On the target, a DUF6922 domain-containing protein, the binder covered a largely helical surface where leucine and aromatic side chains lay beside aspartates and arginines. The binder was an antibody Fv, numbered here sequentially along each of its heavy and light chains. All structures and outcomes were computed predictions rather than measurements, and real binding may differ.

Target sequence: MSKAKIKSTKLPGFLRDYFWDVRFDELDIKKSRFFVLKRVLDRADTGALRWLLRNYNTKEIVEVLYTTRDISQVTANFWTDYLKLDRKKVICLQKPHSPIQWGLSS

Starting binder: VH: QVQLVESGGGVVRPGRSLRLSCAASGFTFSKSSMNWVRQAPGKGLEWVAYISKNGDEKYYRDSVKGRFTISRDDSKNTLYLQMNSLRTEDTAVYYCARNSRGGGKKKFPFDPIDVWGLGTTVTVSS VL: DIVMTQSPLSLSVTPGEPASISCRSSQSLLENNIISFLDWYLQKPGHSPQLLIYLGKMRASGVPDRFSGSGSGTEYTLKISRVEAEDVGVYYCMQIFEYPLTFGQGTKLEIK

Predicted complex (target, then binder):
């Protein structure tokens, strides 16, 4: 059988609003994995969460959490608590990646 | 403050129609998906229908498919439920309910159903 | 459709004592061995439901620490470490794994 009917690795249309700053139709589930995970982990509603978990494994999710600062602390705290991750390895929970902001009331 | 107010309930004969409305205030309506949930007298909660933020996805419980239509008008901050071919088993209090990331200091990254309206009563009797 | 079964259906508790409510699903609600798609609600007498626990174990904003959720797969538990008078009402689990969303039949909690 030919491979002409291989399932698409394109993102489903309902995710378009998450990717306002790039060419959405050029995103690929595998090739754009890090960027897609980073964006969706931080912003997903429940439907996008279901999609994310059906398309990426635990190692891929944890890799993103351990290697990026570009996720909100709320999101990072949620995943760290939920997965019982080592907080020392979750980069955006480390002090001080933004030292100017500490204690400032200006 | 976040508020959902349902209206349009009433007493009708089987086979008739009603349209429920849910007026939303205190949040950005267009950023929330919405649900209808009902509760028959003395009974438990029963999910009825869902509509996505942009209205592209709609889901229904099987017993209302083809009879009920969920819709939204973001310019009026209003959710609707059109109920056709009503049956006595549709008798219930109908709640609208939003999905949201929650408020307060511990926001969460996903959108559970967090705020419910006060409900509007639909009675279908011969 | 995923059937949600709660037990007990009714519970009478002395104030200050613990309470435990079970919820069983007809299929696993655990996706990718990571997230359980199960929420808990309380409906106090004369009120609309309120969210207590989301995704199996996460407390919603403003919910006291005495409430906790646990479980995985097809078995989930809501625990109240010390029941207070304000905890009276009907507790519902709801699966959010797939549409149609479905509730358990409810567990009525009363004070002795």
């Amino acid at each position: 059988m030919s491979k002409a009917k291989i399932k698409s690795t394109k993102l489903p249309g309902f995710l378009r609003d998450y990717f306002w700053d790039v060419r959405f139709d050029e995103l690929d589930i595998k090739k754009s994995r890090f960027f897609v995970l980073k964006r969706v982990l931080d912003r997903a509603d429940t439907g996008a969460l279901r999609w994310l978990l059906r398309n990426y494994n635990t190692k891929e999710i944890v890799e993103v959490l351990y290697t990026t600062r570009d996720i909100s602390q709320v999101t990072a705290n949620f995943w760290t608590d939920y997965l019982k991750l080592d907080r020392k390895k979750v980069i955006c929970l480390q002090k001080p990646h933004s030292p100017i902001q500490w204690g400032l009331s200006s | 403050q976040v508020q959902l107010v349902e209206s349009g309930g009433g007493v009708v004969r089987p086979g008739r129609s009603l349209r429920l409305s849910c007026a939303a205030s205190g949040f950005t309506f267009s950023k929330s998906s919405m649900n209808w949930v009902r509760q028959a007298p003395g009974k438990g909660l029963e999910w009825v229908a869902y509509i996505s933020k942009n209205g592209d996805e709609k889901y229904y419980r099987d017993s209302v498919k083809g009879r009920f239509t969920i819709s939204r008008d973001d310019s009026k901050n209003t959710l609707y439920l059109q109920m056709n071919s009503l049956r006595t088993e549709d008798t219930a209090v109908y709640y609208c309910a939003r999905n949201s990331r929650g408020g307060g200091k511990k926001k969460f990254p996903f959108d559970p159903i967090d705020v419910w309206g006060l409900g509007t009563t639909v009675t279908v009797s011969s | 459709d995923i059937v949600m079964t709660q037990s007990p259906l009714s519970l009478s508790v002395t104030p200050g004592e613990p309470a435990s409510i079970s919820c069983r699903s007809s299929q696993s609600l655990l996706e990718n061995n990571i997230i359980s798609f199960l929420d808990w609600y309380l409906q106090k007498p004369g009120h609309s439901p309120q969210l207590l626990i989301y995704l199996g174990k996460m407390r919603a904003s403003g919910v006291p620490d005495r409430f906790s959720g646990s479980g995985s797969g097809t078995e989930y538990t809501l625990k109240i470490s010390r029941v207070e008078a304000e905890d009276v009402g009907v507790y519902y689990c709801m699966q959010i794994f797939e549409y149609p969303l479905t509730f358990g039949q409810g567990t009525k909690l009363e004070i002795k």

## Step 1: Light S36 and Y99

For light S36->Y in CDR-L1 with light Y99->F in CDR-L3, computed binding was essentially unaltered. Light position 36 hydrogen-bonded to target Y82 through its backbone, which either residue could supply, and both rings at position 99 only grazed target R50. The starting design remained the current lead.

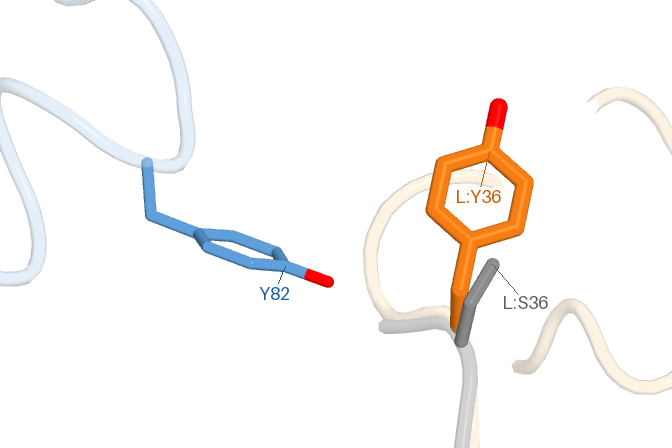
Light S36->Y beside target Y82, with the old side chain gray, the new one orange and the target blue. Here and below, any dashes link polar atoms that lie close in one sampled model; the text goes by what most predictions agree on, which may be fewer bonds.

## Step 2: An amide at light 37

The predicted change in binding for light F37->Q, in CDR-L1, was a decrease. Phenylalanine had rested against target T46, L49, R50 and L53, whereas glutamine offered only a hydrogen bond to R50. Heavy R101 and D111 also lost hydrogen bonds to the target backbone. A polar contact apparently could not replace the ring's broad packing, and the swap was dropped.

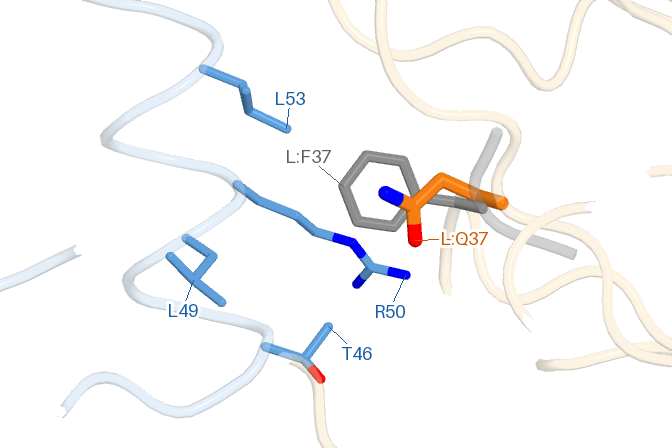
Light F37->Q with target T46, L49, R50 and L53.

## Step 3: An acid at light 37

Modeling suggested that, upon light F37->D, the binder lost affinity. Aspartate can pair with arginine, but this one scarcely reached target R50. Although light E31 and heavy D111 gained contacts, the missing ring was again the likely cost, and the current lead kept F37.

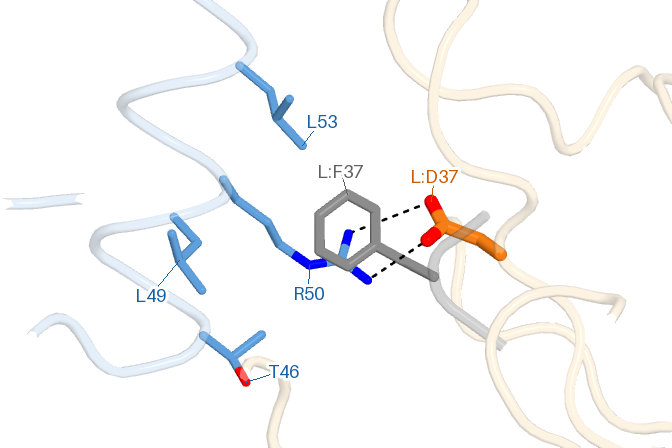
Light F37->D among target T46, L49, R50 and L53.

## Step 4: Light E31 and N32

For light E31->W and N32->W, both in CDR-L1, computed binding was weaker. Light W32 spread across target L53, Y56, N57, T58 and I61 but gave up the asparagine's hydrogen bonds to the target backbone. Light W31 bonded to the backbone of target L53 but could not keep the salt bridge to R54. The added bulk seemed a poor trade for those polar contacts, and neither swap was kept.

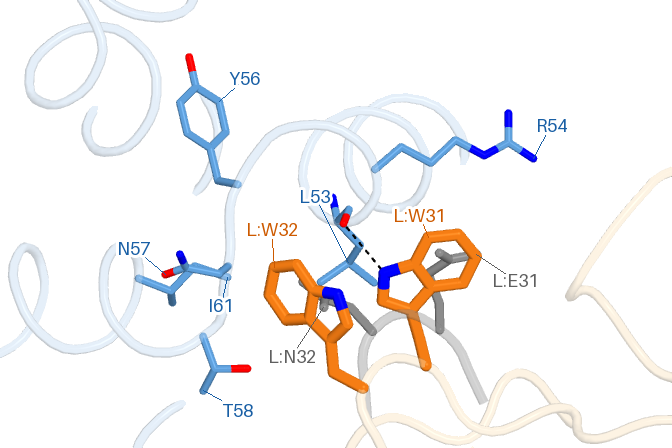
Light E31->W and N32->W against target L53, R54, Y56, N57, T58 and I61.

## Step 5: Light I35 and Y54

Light I35->Y in CDR-L1, paired with light Y54->H in the framework, gave a predicted decrease in binding. Light Y35 still met target L53, W79 and Y82, adding L83 and a hydrogen bond to T58. However, light N32, I34 and F37 each lost some packing, perhaps through crowding, and light H54 no longer brushed target F78. Either swap could have been responsible, and both were discarded.

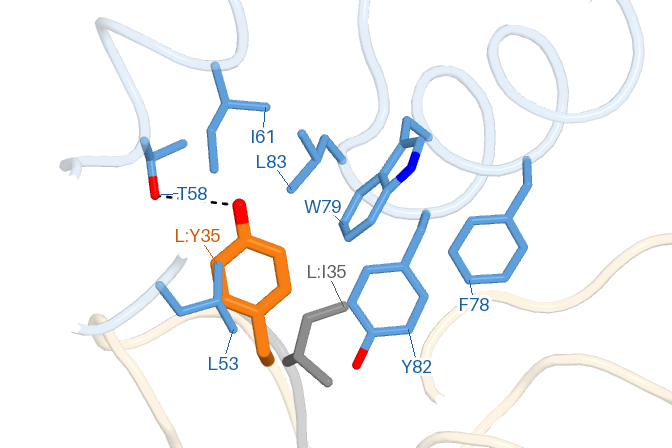
Light I35->Y near target L53, T58, W79, Y82 and L83.

## Step 6: Heavy D111 and light Y99

Modeling suggested that, upon heavy D111->G in CDR-H3 and light Y99->F, the binder roughly retained its affinity. Glycine removed hydrogen bonds to target T46 but also a negative charge beside target D45, effects that may have canceled. Nearby, heavy R101 lost contacts while heavy K106 gained some, and light F99 made no lasting contact. The current lead stood.

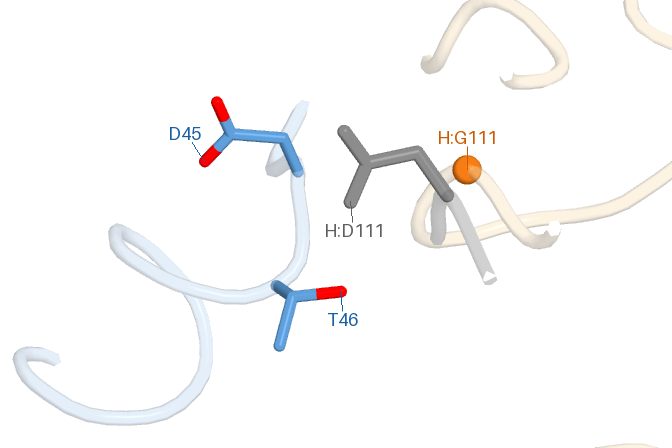
Heavy D111->G beside target D45 and T46.

## Step 7: Heavy R101 and light Y99

For heavy R101->Y in CDR-H3 with light Y99->D, computed binding was about the same. The arginine had hydrogen-bonded to the backbone of target D42, R43 and A44, and neither new residue engaged the target steadily. Those bonds thus appeared dispensable, though the swaps were not adopted.

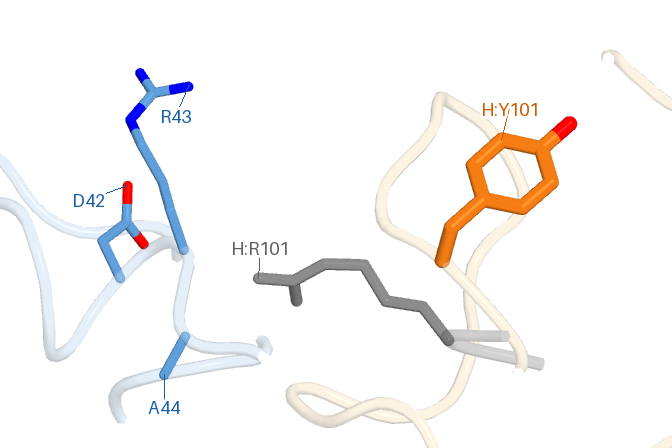
Heavy R101->Y with target D42, R43 and A44.

## Step 8: Heavy S52

The predicted change in binding for heavy S52->R, in CDR-H2, was an increase. Serine had made no stable contact. Arginine lay against target F14, hydrogen-bonded to its backbone and formed a salt bridge with target D45, while heavy N54 gained a hydrogen bond to target D17. A long, positive side chain probably suited this acidic region by spanning a gap that serine could not. This design became the current lead.

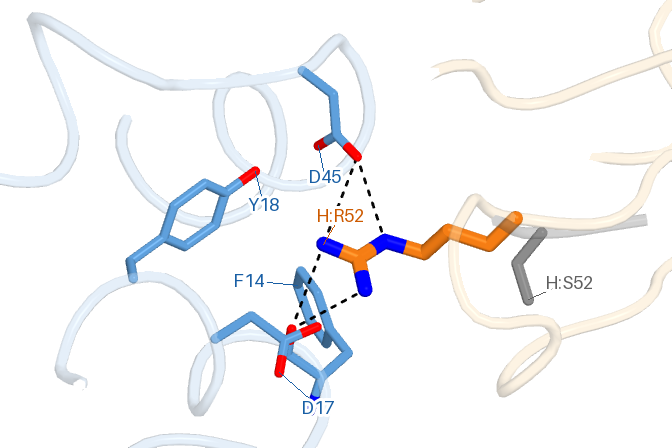
Heavy S52->R with target F14, D17, Y18 and D45.

## Step 9: Heavy N54 and F108

Modeling suggested that, upon heavy N54->H in CDR-H2 and heavy F108->M in CDR-H3, affinity held about level. Histidine gave up the hydrogen bond to target D17, and methionine lost a glancing contact with target V74. Neither contact seemed essential, and the current lead was unchanged.

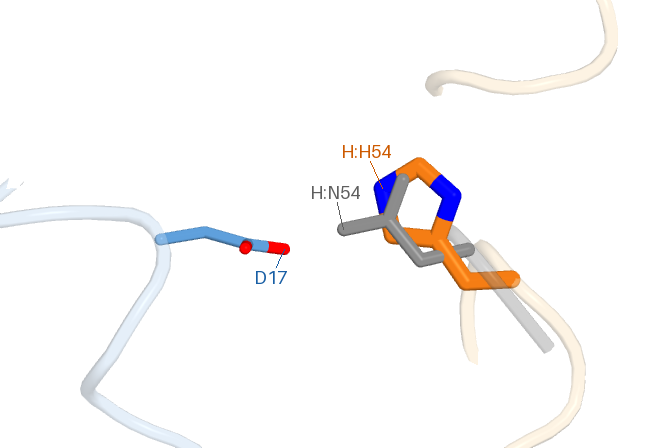
Heavy N54->H beside target D17.

## Step 10: Heavy R101 and light S36

For heavy R101->M with light S36->M, computed binding was largely unchanged. Heavy M101 let go of target D42, R43 and A44, while light M36 preserved the backbone hydrogen bond to target Y82. Both positions again appeared tolerant, but neither swap was carried forward.

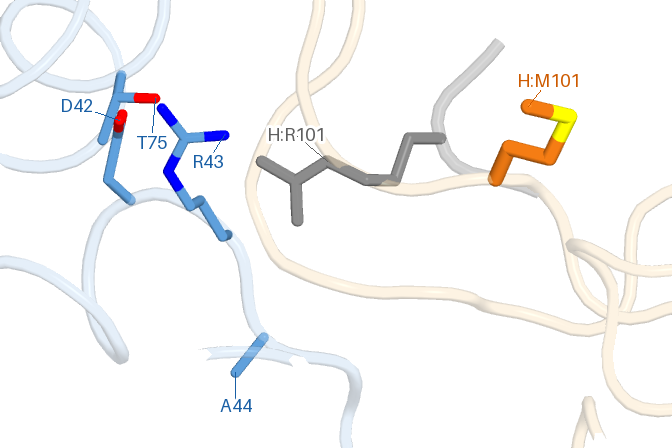
Heavy R101->M with target D42, R43, A44 and T75.

## Step 11: Heavy E57

Heavy E57->Y, in CDR-H2, gave no clear change in predicted binding. Where glutamate had only skimmed target F14, tyrosine leaned on it and bonded to its backbone. Heavy R52, however, lost its salt bridge to target D45, so the gain may have been offset. The swap was set aside.

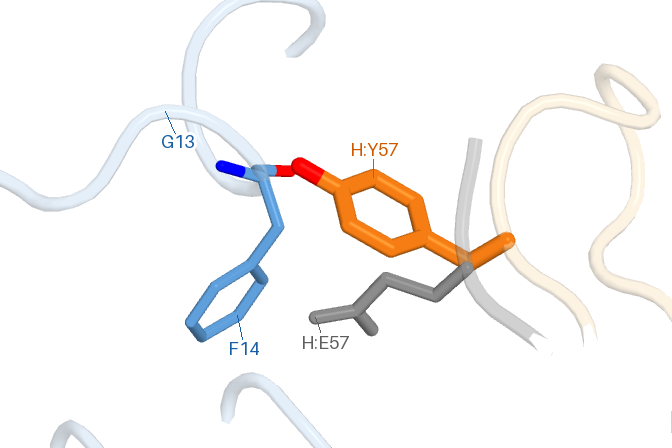
Heavy E57->Y near target G13 and F14.

## Step 12: Heavy R52 and R101

Modeling suggested that, upon heavy R52->S and R101->N, the binder lost affinity. Neither shorter residue held the target, so the arginines' contacts with target F14 and D42 through D45 disappeared. Since step 8 had isolated a benefit from R52, its reversal was the likelier cause, although N101 was never tested alone. The current lead kept both arginines.

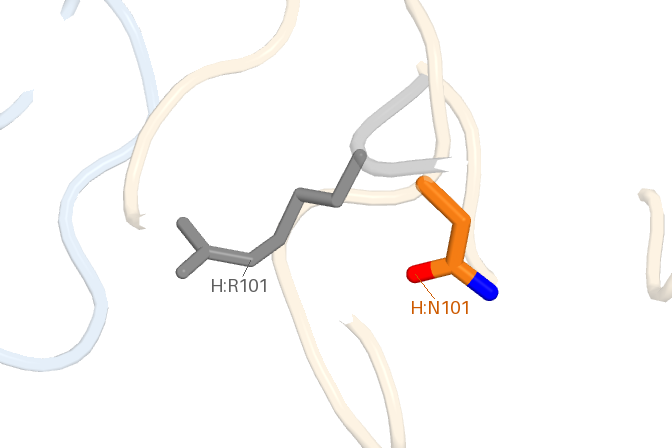
Heavy R101->N, with the old binder laid onto the new pose and no target residue near enough to draw.

## Step 13: Heavy K105 and F110

For heavy K105->G and F110->Y, both in CDR-H3, computed binding was tighter. Heavy position 105 had no steady contact before or after. The ring at 110 kept target L49 and gained T46 but left A44, F78 and W79. The contacts did not explain the improvement. Glycine might have eased the loop's conformation, but neither swap was isolated. Both entered the current lead.

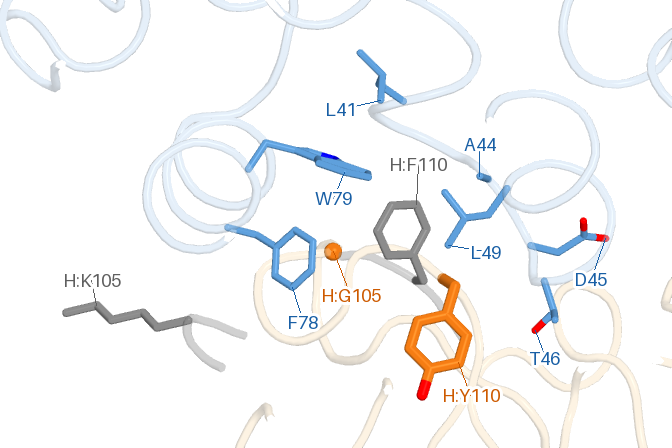
Heavy F110->Y and K105->G with target A44, T46, L49, F78 and W79.

## Step 14: Light I35 and F97

The predicted change in binding for light I35->V with light F97->Y, in CDR-L3, was an increase. Valine maintained the packing against target L53, W79 and Y82 with less bulk. Light Y97 kept its backbone hydrogen bond to target R50 and added one to R54. A better seating of the light loops was plausible, though the credit could not be divided. Both swaps were kept.

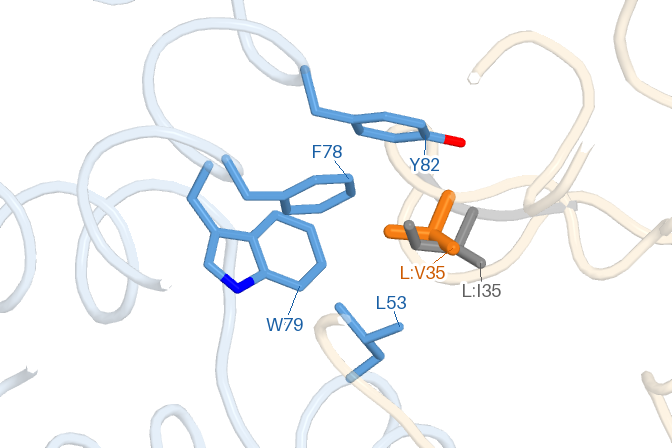
Light I35->V among target L53, F78, W79 and Y82.

## The resulting design

The best design carried heavy S52->R, K105->G and F110->Y with light I35->V and F97->Y, and was predicted to bind far better than the start.

Final binder: VH: QVQLVESGGGVVRPGRSLRLSCAASGFTFSKSSMNWVRQAPGKGLEWVAYIRKNGDEKYYRDSVKGRFTISRDDSKNTLYLQMNSLRTEDTAVYYCARNSRGGGGKKFPYDPIDVWGLGTTVTVSS VL: DIVMTQSPLSLSVTPGEPASISCRSSQSLLENNIVSFLDWYLQKPGHSPQLLIYLGKMRASGVPDRFSGSGSGTEYTLKISRVEAEDVGVYYCMQIYEYPLTFGQGTKLEIK

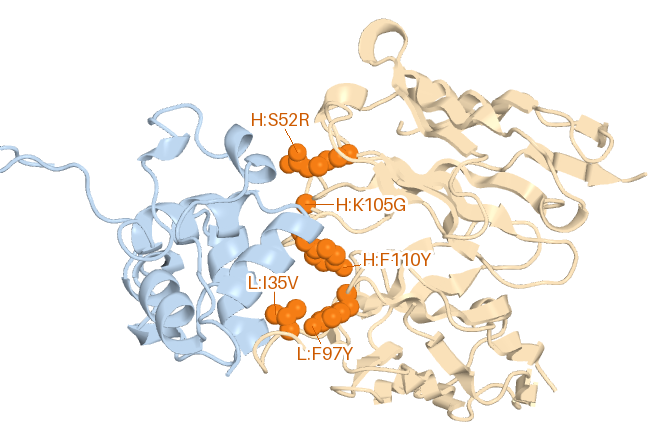
The whole final complex, with the target pale blue, the binder pale orange and side chains that differ from the start as orange spheres.

The predictions favored a hydrophobic center: an aromatic ring at light 37 against target L49, R50 and L53, and a compact aliphatic residue at light 35 against target L53, W79 and Y82. Around it, they favored a long, positive side chain at heavy 52 near target F14 and D45, and the polar pair of light E31 and N32 near target L53 and R54. Tyrosines at heavy 110 and light 97 were favored in combination with heavy G105 and light V35, respectively.

Heavy 101 and light 36 and 99 appeared to tolerate varied side chains. The predictions argued against small or polar replacements for the ring at light 37, paired tryptophans at light 31 and 32, and tyrosine at light 35 combined with histidine at light 54, even where such swaps created new contacts.